# Nanobody substitutions against DNA topoisomerase

The target was DNA topoisomerase (ATP-hydrolyzing) from Actinomycetes, possibly a single domain of it.

Target sequence: MHARIQARKTKEVTRRKNALESASMPSKLSDCQPGNDDIAELFIVEGDSALGTAKAARNSAFQALLPIRGKILNVQKASLAQMLSNKECASIIQVIGAGSGASFDIETARYNKIIMMTDADVDGAHIRTLLLTLFYRYMRPLVEAGHVYAAVPPLHRIALAGARKGEYIYTYSDDELAGRLAQLDAEHIPYADDIQRYKGLGEMDANQLADTTMDPRTRLLRRIRMEDAAQANDVFSLLMGDEVPPRRQFIVDNADDFDRSKIDT

Starting nanobody, numbered sequentially along the chain: QVQLQESGGGLVQAGGSLRLSCAASGFTVGSITMGWYRQAPGKEREFVAWISWKGRIKYADSVKGRFTISRDNAKNTVYLQMNSLKPEDTAVYYCARLDDLLNEDDAYWGQGTQVTVSS

The two are predicted to dock like this:
Amino acid sequence: MHARIQARKTKEVTRRKNALESASMPSKLSDCQPGNDDIAELFIVEGDSALGTAKAARNSAFQALLPIRGKILNVQKASLAQMLSNKECASIIQVIGAGSGASFDIETARYNKIIMMTDADVDGAHIRTLLLTLFYRYMRPLVEAGHVYAAVPPLHRIALAGARKGEYIYTYSDDELAGRLAQLDAEHIPYADDIQRYKGLGEMDANQLADTTMDPRTRLLRRIRMEDAAQANDVFSLLMGDEVPPRRQFIVDNADDFDRSKIDT
Amino acid sequence: QVQLQESGGGLVQAGGSLRLSCAASGFTVGSITMGWYRQAPGKEREFVAWISWKGRIKYADSVKGRFTISRDNAKNTVYLQMNSLKPEDTAVYYCARLDDLLNEDDAYWGQGTQVTVSS
């Protein structure tokens, strides 16, 4: 009798505490299980189709999902004040749980990895620029310590045939694709003529997304370095600068010295 | 460039003590999970201890109570204090930076330092 009553009361107190903690987080967060914060991962996901697939692909024991809407904030028109008051940016800061600016405390961070999962197109690049600027300005220790990543989804899928039918090879560049096909040809390993090309994350099913982008054992991530974040911040500051004429004059005055490889974003 | 340099290995009699050091460069140890692993001849590399980026500590059962992992953020160095050493502790000890505890292929490894425990 005493032991069952105490166990029930302990359960009730724990359940009440967990409910209060959950109520303080954005409802759109698909959090992972508590107690795994040394390995926990936050995926910041762009796009409704990719989010649905990611929910099926993730390991909910340690992988959390937070959707972001890139169309809400146009990088070219957003001021610093608009960025700070943006509900998406505020949600990211709250979900990470380590504060911002001078009060940032990495020991209170809820995730070991922060992974940007966006498409490889122009809209995805704008979202990554905004996210990197946010991390650089307000959560810089995450970048310094190497906790911020970009997911690198595959560009191609080779479907093997014959004895290996049902097996796939994923490649992440045109050069890698060419090399893998040449290797398969040299080894006389048959494959389907129709090479799948991926235009975005929404074209993958859950198993494909897990294997190529989410599962730690098989995915490809690129760690964000301080220079990557600083460059994103410089690009953001230039686009949101108070005055346009200095940018025009810079281009004219430095045209002969331009290295065209340095102009790409 | 991430670099890890172990030191403090050597020959010691059973029951003795050694302190291993791992000097890190190219990153700050205080916000990264750092670990010690060991590899005896003819065996696979095995976990010894880690100290997480949040300051939590884990030991392998075989060393719990005898070994202590610590770090000194000012010196950017991780330590392994090994007490009550046994002949079965003989191995090459590796310092590791553990970006992903679920995938050791992502880890950065030092060159290792030999520890030999004689009976």

All structures and binding effects described here were predicted by computation, and none was measured.

## Isoleucine 32 to aspartate

The binder's Ile32, in CDR1, rested against the target's Ala145. Placed in the starting design, aspartate seemed highly unfavorable to predicted binding. The candidate had no reliable binding pose, probably because a charge is costly to bury against alanine's methyl group. The starting design remained the current lead.

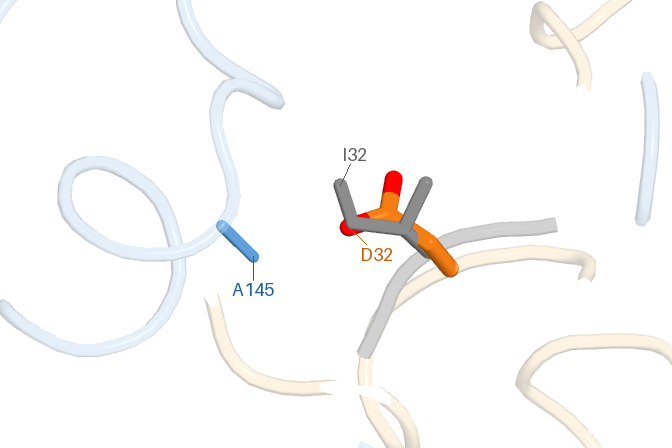
Isoleucine 32 to aspartate beside the target's Ala145, with the old side chain gray, the new one orange and the target blue. These views use one predicted model apiece and draw its polar contacts as dashes; only those that persist from model to model count as bonds in the text.

## Leucine 101 to proline

Leu101, in CDR3, lay against the target's Ile39. Predicted binding after the substitution to proline was reduced, and leucine stayed. Pro101 still touched Ile39, and the binder even gained contacts elsewhere, so the contacts did not explain the decline. Proline's rigid backbone may have strained the loop.

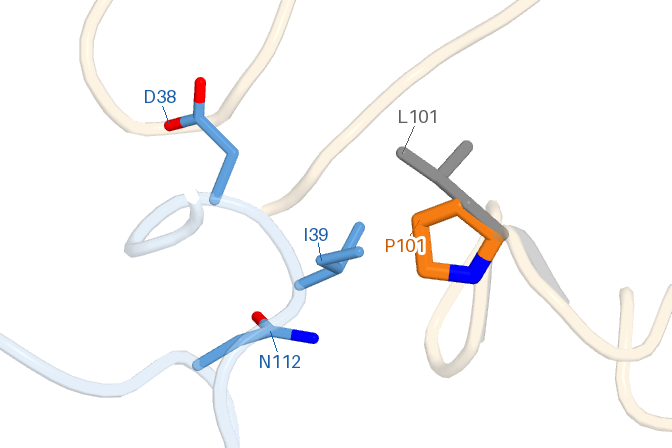
Leucine 101 to proline, with the target's Asp38, Ile39 and Asn112.

## Aspartate 99 to tryptophan

Asp99, in CDR3, formed a salt bridge with the target's Arg223 and hydrogen-bonded through its backbone to Asn112 and Lys113. Tryptophan here gave a better predicted binder, which became the current lead.

Trp99 kept those backbone bonds, added a hydrogen bond to the target's Ala145 backbone and lay against Gly146 and Arg223. The binder's Asp106 and Asp100 gained salt bridges to the target's Arg223 and Lys113, respectively. Its Arg97 no longer sat near the like charge of Arg223, though its Asn103 lost a bond to the target's Pro216. The ring probably added useful packing while Asp106 took over the charge pairing.

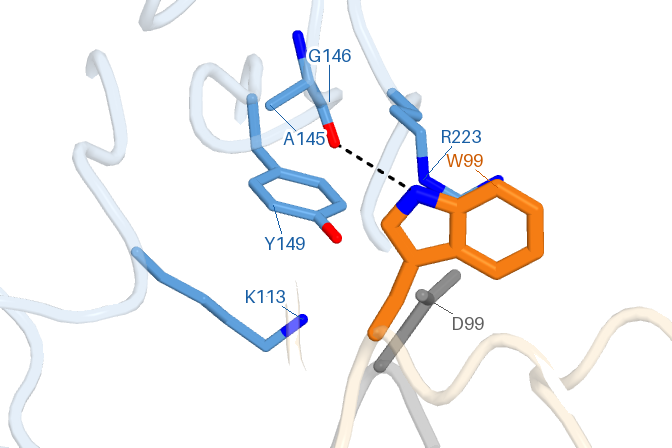
Aspartate 99 to tryptophan, with the target's Lys113, Ala145, Gly146 and Arg223.

## Serine 31 to asparagine

Ser31, in CDR1, hydrogen-bonded through its backbone to the target's His147. With asparagine, the binder was predicted to bind less tightly than the current lead, so serine stayed. Asn31 kept the bond and reached the target's Ile106. Elsewhere in the binder, Asn103 regained its hydrogen bond, but Trp99 lost its bond to the target's Ala145 and Asp100 lost its salt bridge. The larger side chain may have unsettled neighboring contacts.

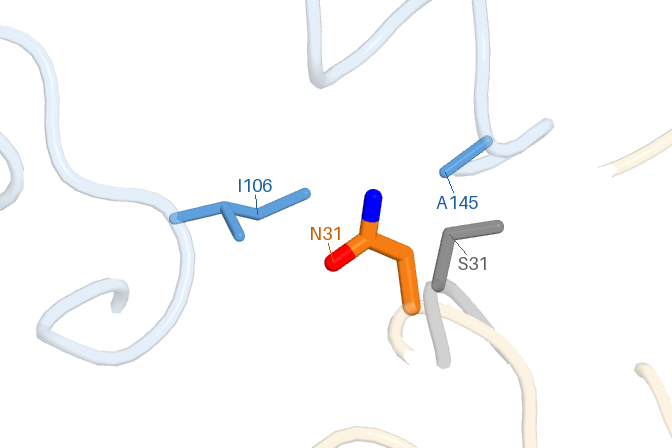
Serine 31 to asparagine near the target's Ile106 and Ala145, with the old binder laid onto the new pose.

## Serine 52 to tyrosine

Ser52, in CDR2, touched and hydrogen-bonded to the target's Asp38. With tyrosine in place, the binder was expected to bind far worse, and the candidate was dropped. No dependable pose emerged, suggesting that the ring could not fit where the small hydroxyl had met Asp38.

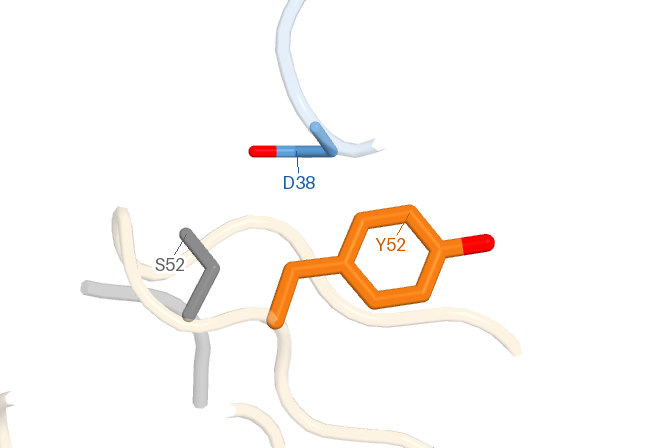
Serine 52 to tyrosine beside the target's Asp38.

## Lysine 54 to tyrosine and arginine 56 to tyrosine

In CDR2, Lys54 lay along the target's Asp37 and hydrogen-bonded to the backbones of its Glu107 and Ala109. The binder's Arg56 formed a salt bridge with the target's Asp38. Tyrosines at both positions rendered the modelled binder much less sticky, and neither was kept. The candidate could not be placed reliably. Removing two positive charges beside an acidic patch may have hurt, as may the added bulk, but neither substitution was isolated.

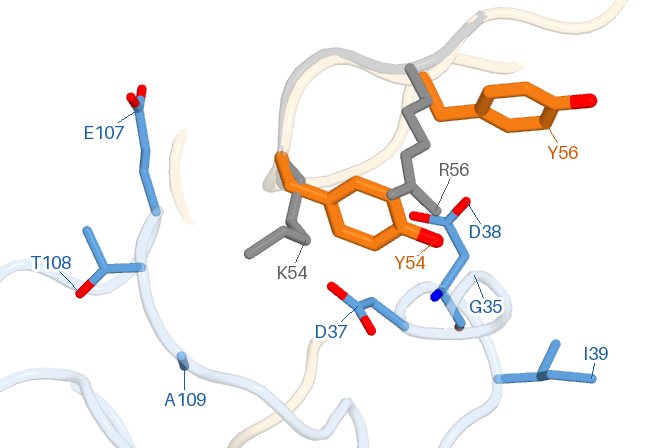
Lysine 54 and arginine 56 to tyrosines, laid onto the earlier pose, with the target's Asp37, Asp38, Glu107 and Ala109.

## Serine 31 to valine

This candidate put valine in place of Ser31, whose backbone bonded to the target's His147. In the current lead, the substitution seemed strongly unfavorable to predicted binding and was discarded. No convincing complex formed. A backbone bond alone did not explain such sensitivity, though the loss of serine's hydroxyl may have mattered.

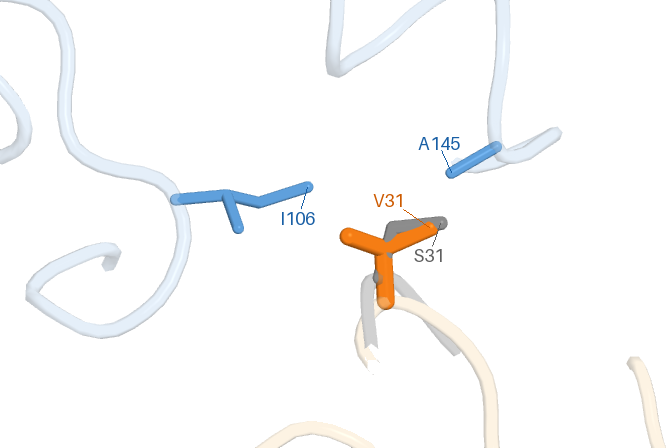
Serine 31 to valine, with the target's Ile106 and Ala145.

## Tryptophan 53 to valine

Trp53, in CDR2, nestled among the target's Ile106, Ala109, Tyr111, Asn112 and His147, and hydrogen-bonded to Asn112. Computed binding after the substitution to valine was greatly reduced, leaving the current lead unchanged. The pose became uncertain, probably because valine was too small to cover the surface an aromatic ring had occupied.

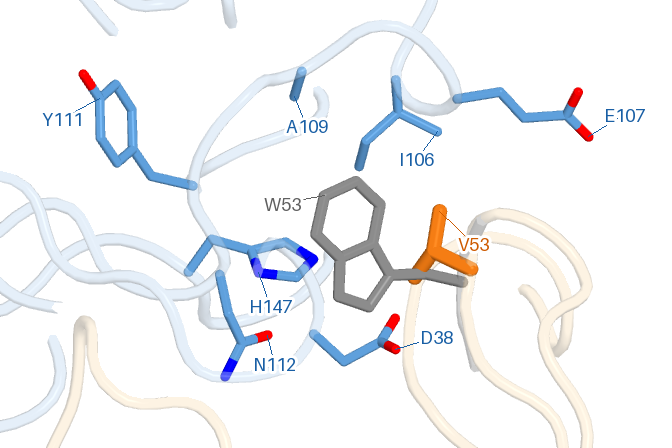
Tryptophan 53 to valine, laid onto the earlier pose, with the target's Ile106, Ala109, Tyr111, Asn112 and His147.

## Tryptophan 53 to phenylalanine and arginine 56 to asparagine

The binder's Trp53 occupied the patch around the target's Asn112, while Arg56 paired with the target's Asp38. Phenylalanine and asparagine together made a better predicted binder, and both entered the current lead.

Phe53 touched a smaller patch of the target, Asn112 and His147, without the hydrogen bond. Asn56 stayed against Asp38, trading the salt bridge for a hydrogen bond. A smaller ring and a neutral polar group apparently sufficed, although neither could be credited alone.

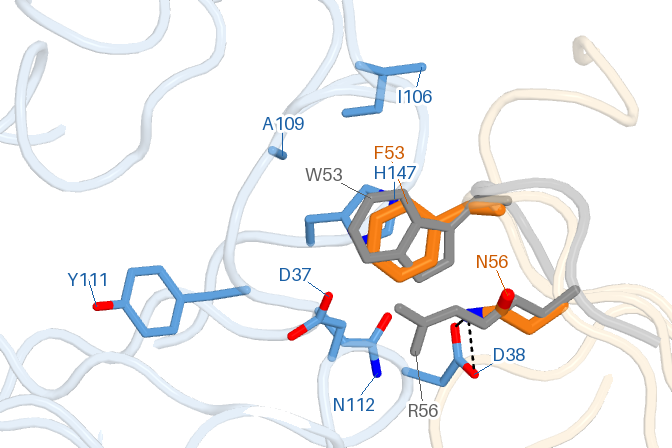
Tryptophan 53 to phenylalanine and arginine 56 to asparagine, with the target's Asp38, Tyr111, Asn112 and His147.

## Phenylalanine 53 to tyrosine and aspartate 100 to threonine

Phe53 touched the target's Asn112 and His147, and Asp100, in CDR3, formed a salt bridge with the target's Lys113. With tyrosine and threonine, the modelled binder appeared to bind far less tightly, and the pair was dropped. There was no trustworthy pose. The cause could have been a crowded hydroxyl at position 53, the lost charge at position 100, or both.

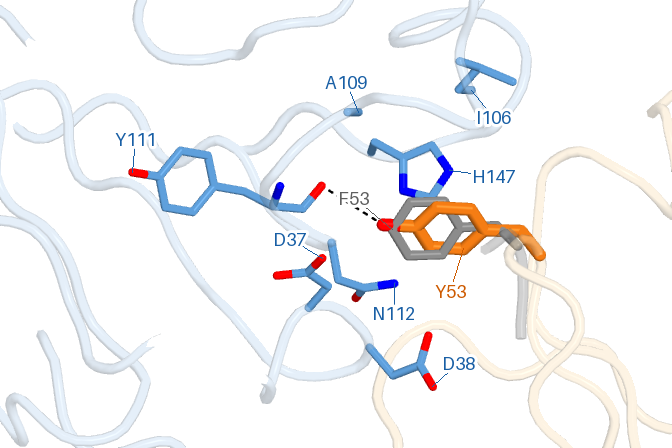
Phenylalanine 53 to tyrosine, with the target's Asp38, Tyr111, Asn112 and His147.

## Aspartate 106 to glutamate

The binder's Asp106, in CDR3, formed a salt bridge with the target's Arg223. With glutamate in place, the binder was predicted to bind far worse, so aspartate stayed. Glu106 preserved the bridge, but the binder's pose shifted. Accommodating the extra methylene may have displaced the rest of the interface.

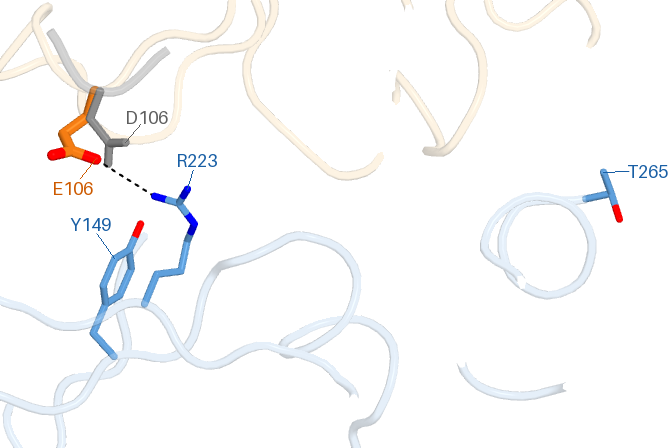
Aspartate 106 to glutamate, with the target's Tyr149, Arg223 and Thr265.

## Lysine 54 to leucine

Lys54 still touched the target's Asp37 and bonded to the backbones of Glu107 and Ala109. Leucine rendered the binder far less sticky in the prediction and was not carried forward. No reliable pose was found. Like tyrosine earlier, leucine lacked the flexible chain and terminal amine that probably anchored this loop to the target's backbone.

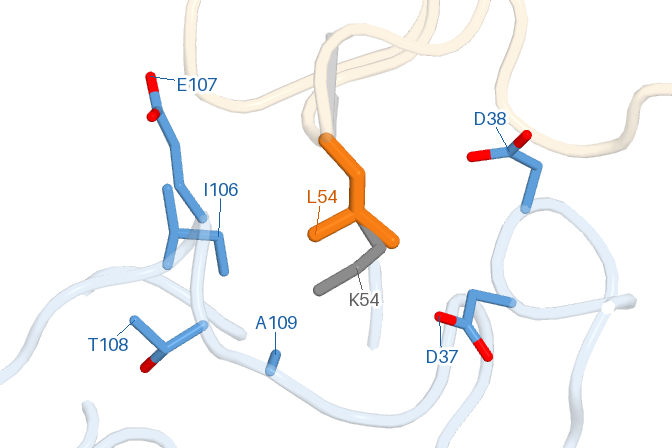
Lysine 54 to leucine, laid onto the earlier pose, with the target's Asp37, Glu107 and Ala109.

## Isoleucine 32 to valine

In the current lead, Ile32 only grazed the target's Ala145 and His147. Valine seemed favorable to predicted binding, and this candidate became the current lead. Val32 settled against Ala145. The shorter side chain may have allowed a snugger fit while remaining nonpolar, unlike aspartate.

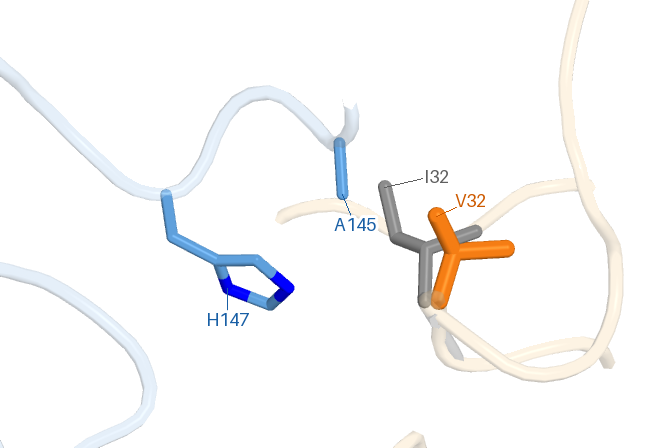
Isoleucine 32 to valine, with the target's Ala145 and His147.

## Serine 31 to threonine

Ser31 still made its backbone bond to the target's His147. Predicted binding after the substitution to threonine was about unchanged, and the current lead kept serine. Thr31 held the bond and touched the target's Ile106. Because threonine resembles valine in shape, the contrast between them suggested a preference for a small side chain with a hydroxyl, although they were tested in different leads.

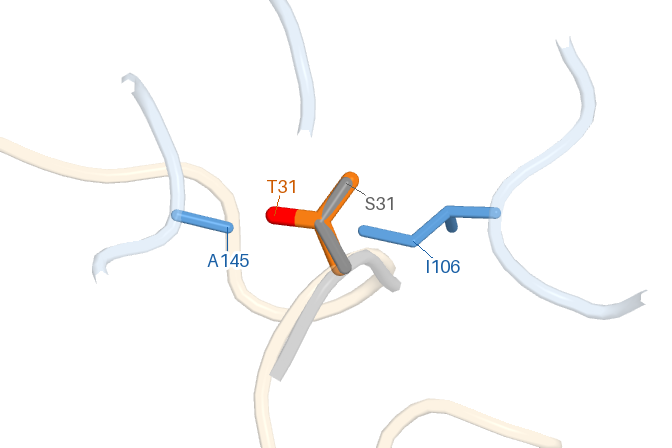
Serine 31 to threonine, with the target's Ile106 and Ala145.

## Tryptophan 50 to phenylalanine and serine 52 to alanine

Trp50 and Ser52, in CDR2, both pressed against the target's Asp38, with serine also supplying a hydrogen bond. Phenylalanine and alanine together made a far worse predicted binder, and neither was kept.

Phe50 scarcely reached Asp38, and Ala52 touched it without the bond. The binder's Lys54 exchanged its packing against the target's Asp37 for a salt bridge and lost its bond to Glu107. A looser hold on Asp38 was the likely cause, though each substitution's share was unknown.

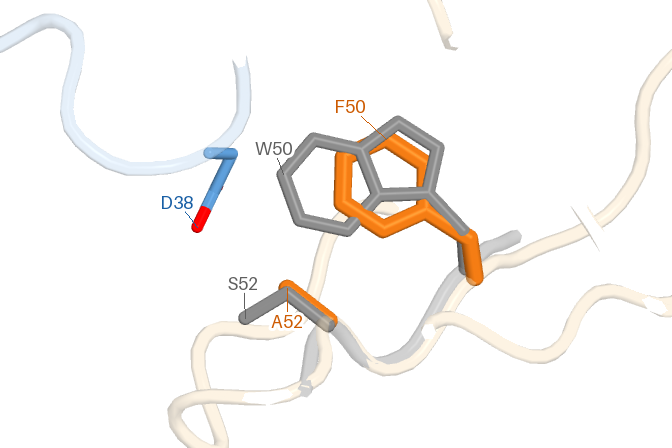
Tryptophan 50 to phenylalanine and serine 52 to alanine beside the target's Asp38.

## Final design

The best design combined isoleucine 32 to valine, tryptophan 53 to phenylalanine, arginine 56 to asparagine and aspartate 99 to tryptophan. It was predicted to bind far better than the starting design, with a confidently modelled interface.

Final sequence: QVQLQESGGGLVQAGGSLRLSCAASGFTVGSVTMGWYRQAPGKEREFVAWISFKGNIKYADSVKGRFTISRDNAKNTVYLQMNSLKPEDTAVYYCARLWDLLNEDDAYWGQGTQVTVSS

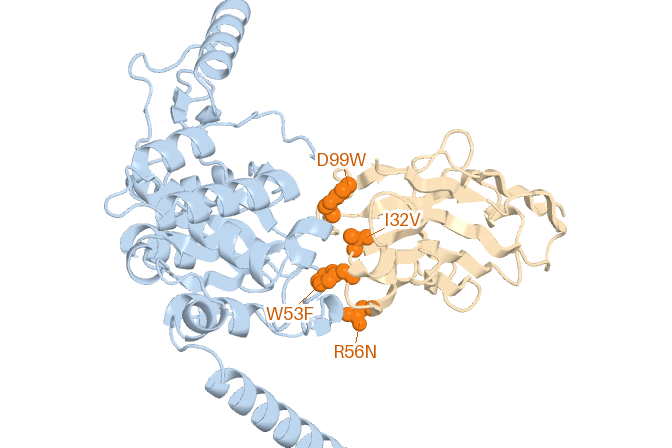
The final complex, with the target pale blue, the binder pale orange and the side chains that differ from the start as orange spheres.

## What the predictions favored against this target

In CDR1, the predictions favored compact side chains: serine or threonine at position 31, rather than asparagine or valine, and nonpolar valine at position 32 against the target's Ala145, where aspartate fared very poorly.

In CDR2, they favored surrounding the target's Asp38 with Trp50, small Ser52 and polar Asn56. Position 53 suited an aromatic ring against the target's Asn112 and His147, with phenylalanine doing best in combination with Asn56. Position 54 suited lysine, which bonded to the target's backbone. Tyrosine at 52, valine at 53 and leucine at 54 were each strongly disfavored.

In CDR3, they favored tryptophan at position 99 and aspartate at 106, both meeting the target's Arg223, and leucine over proline at 101 against the target's Ile39. The binder's Asp100 and Leu102 also made contacts, as did framework Arg71, but none was varied alone. Keeping a charge did not make a substitution safe, since even glutamate at 106 shifted the pose and sharply lowered predicted binding.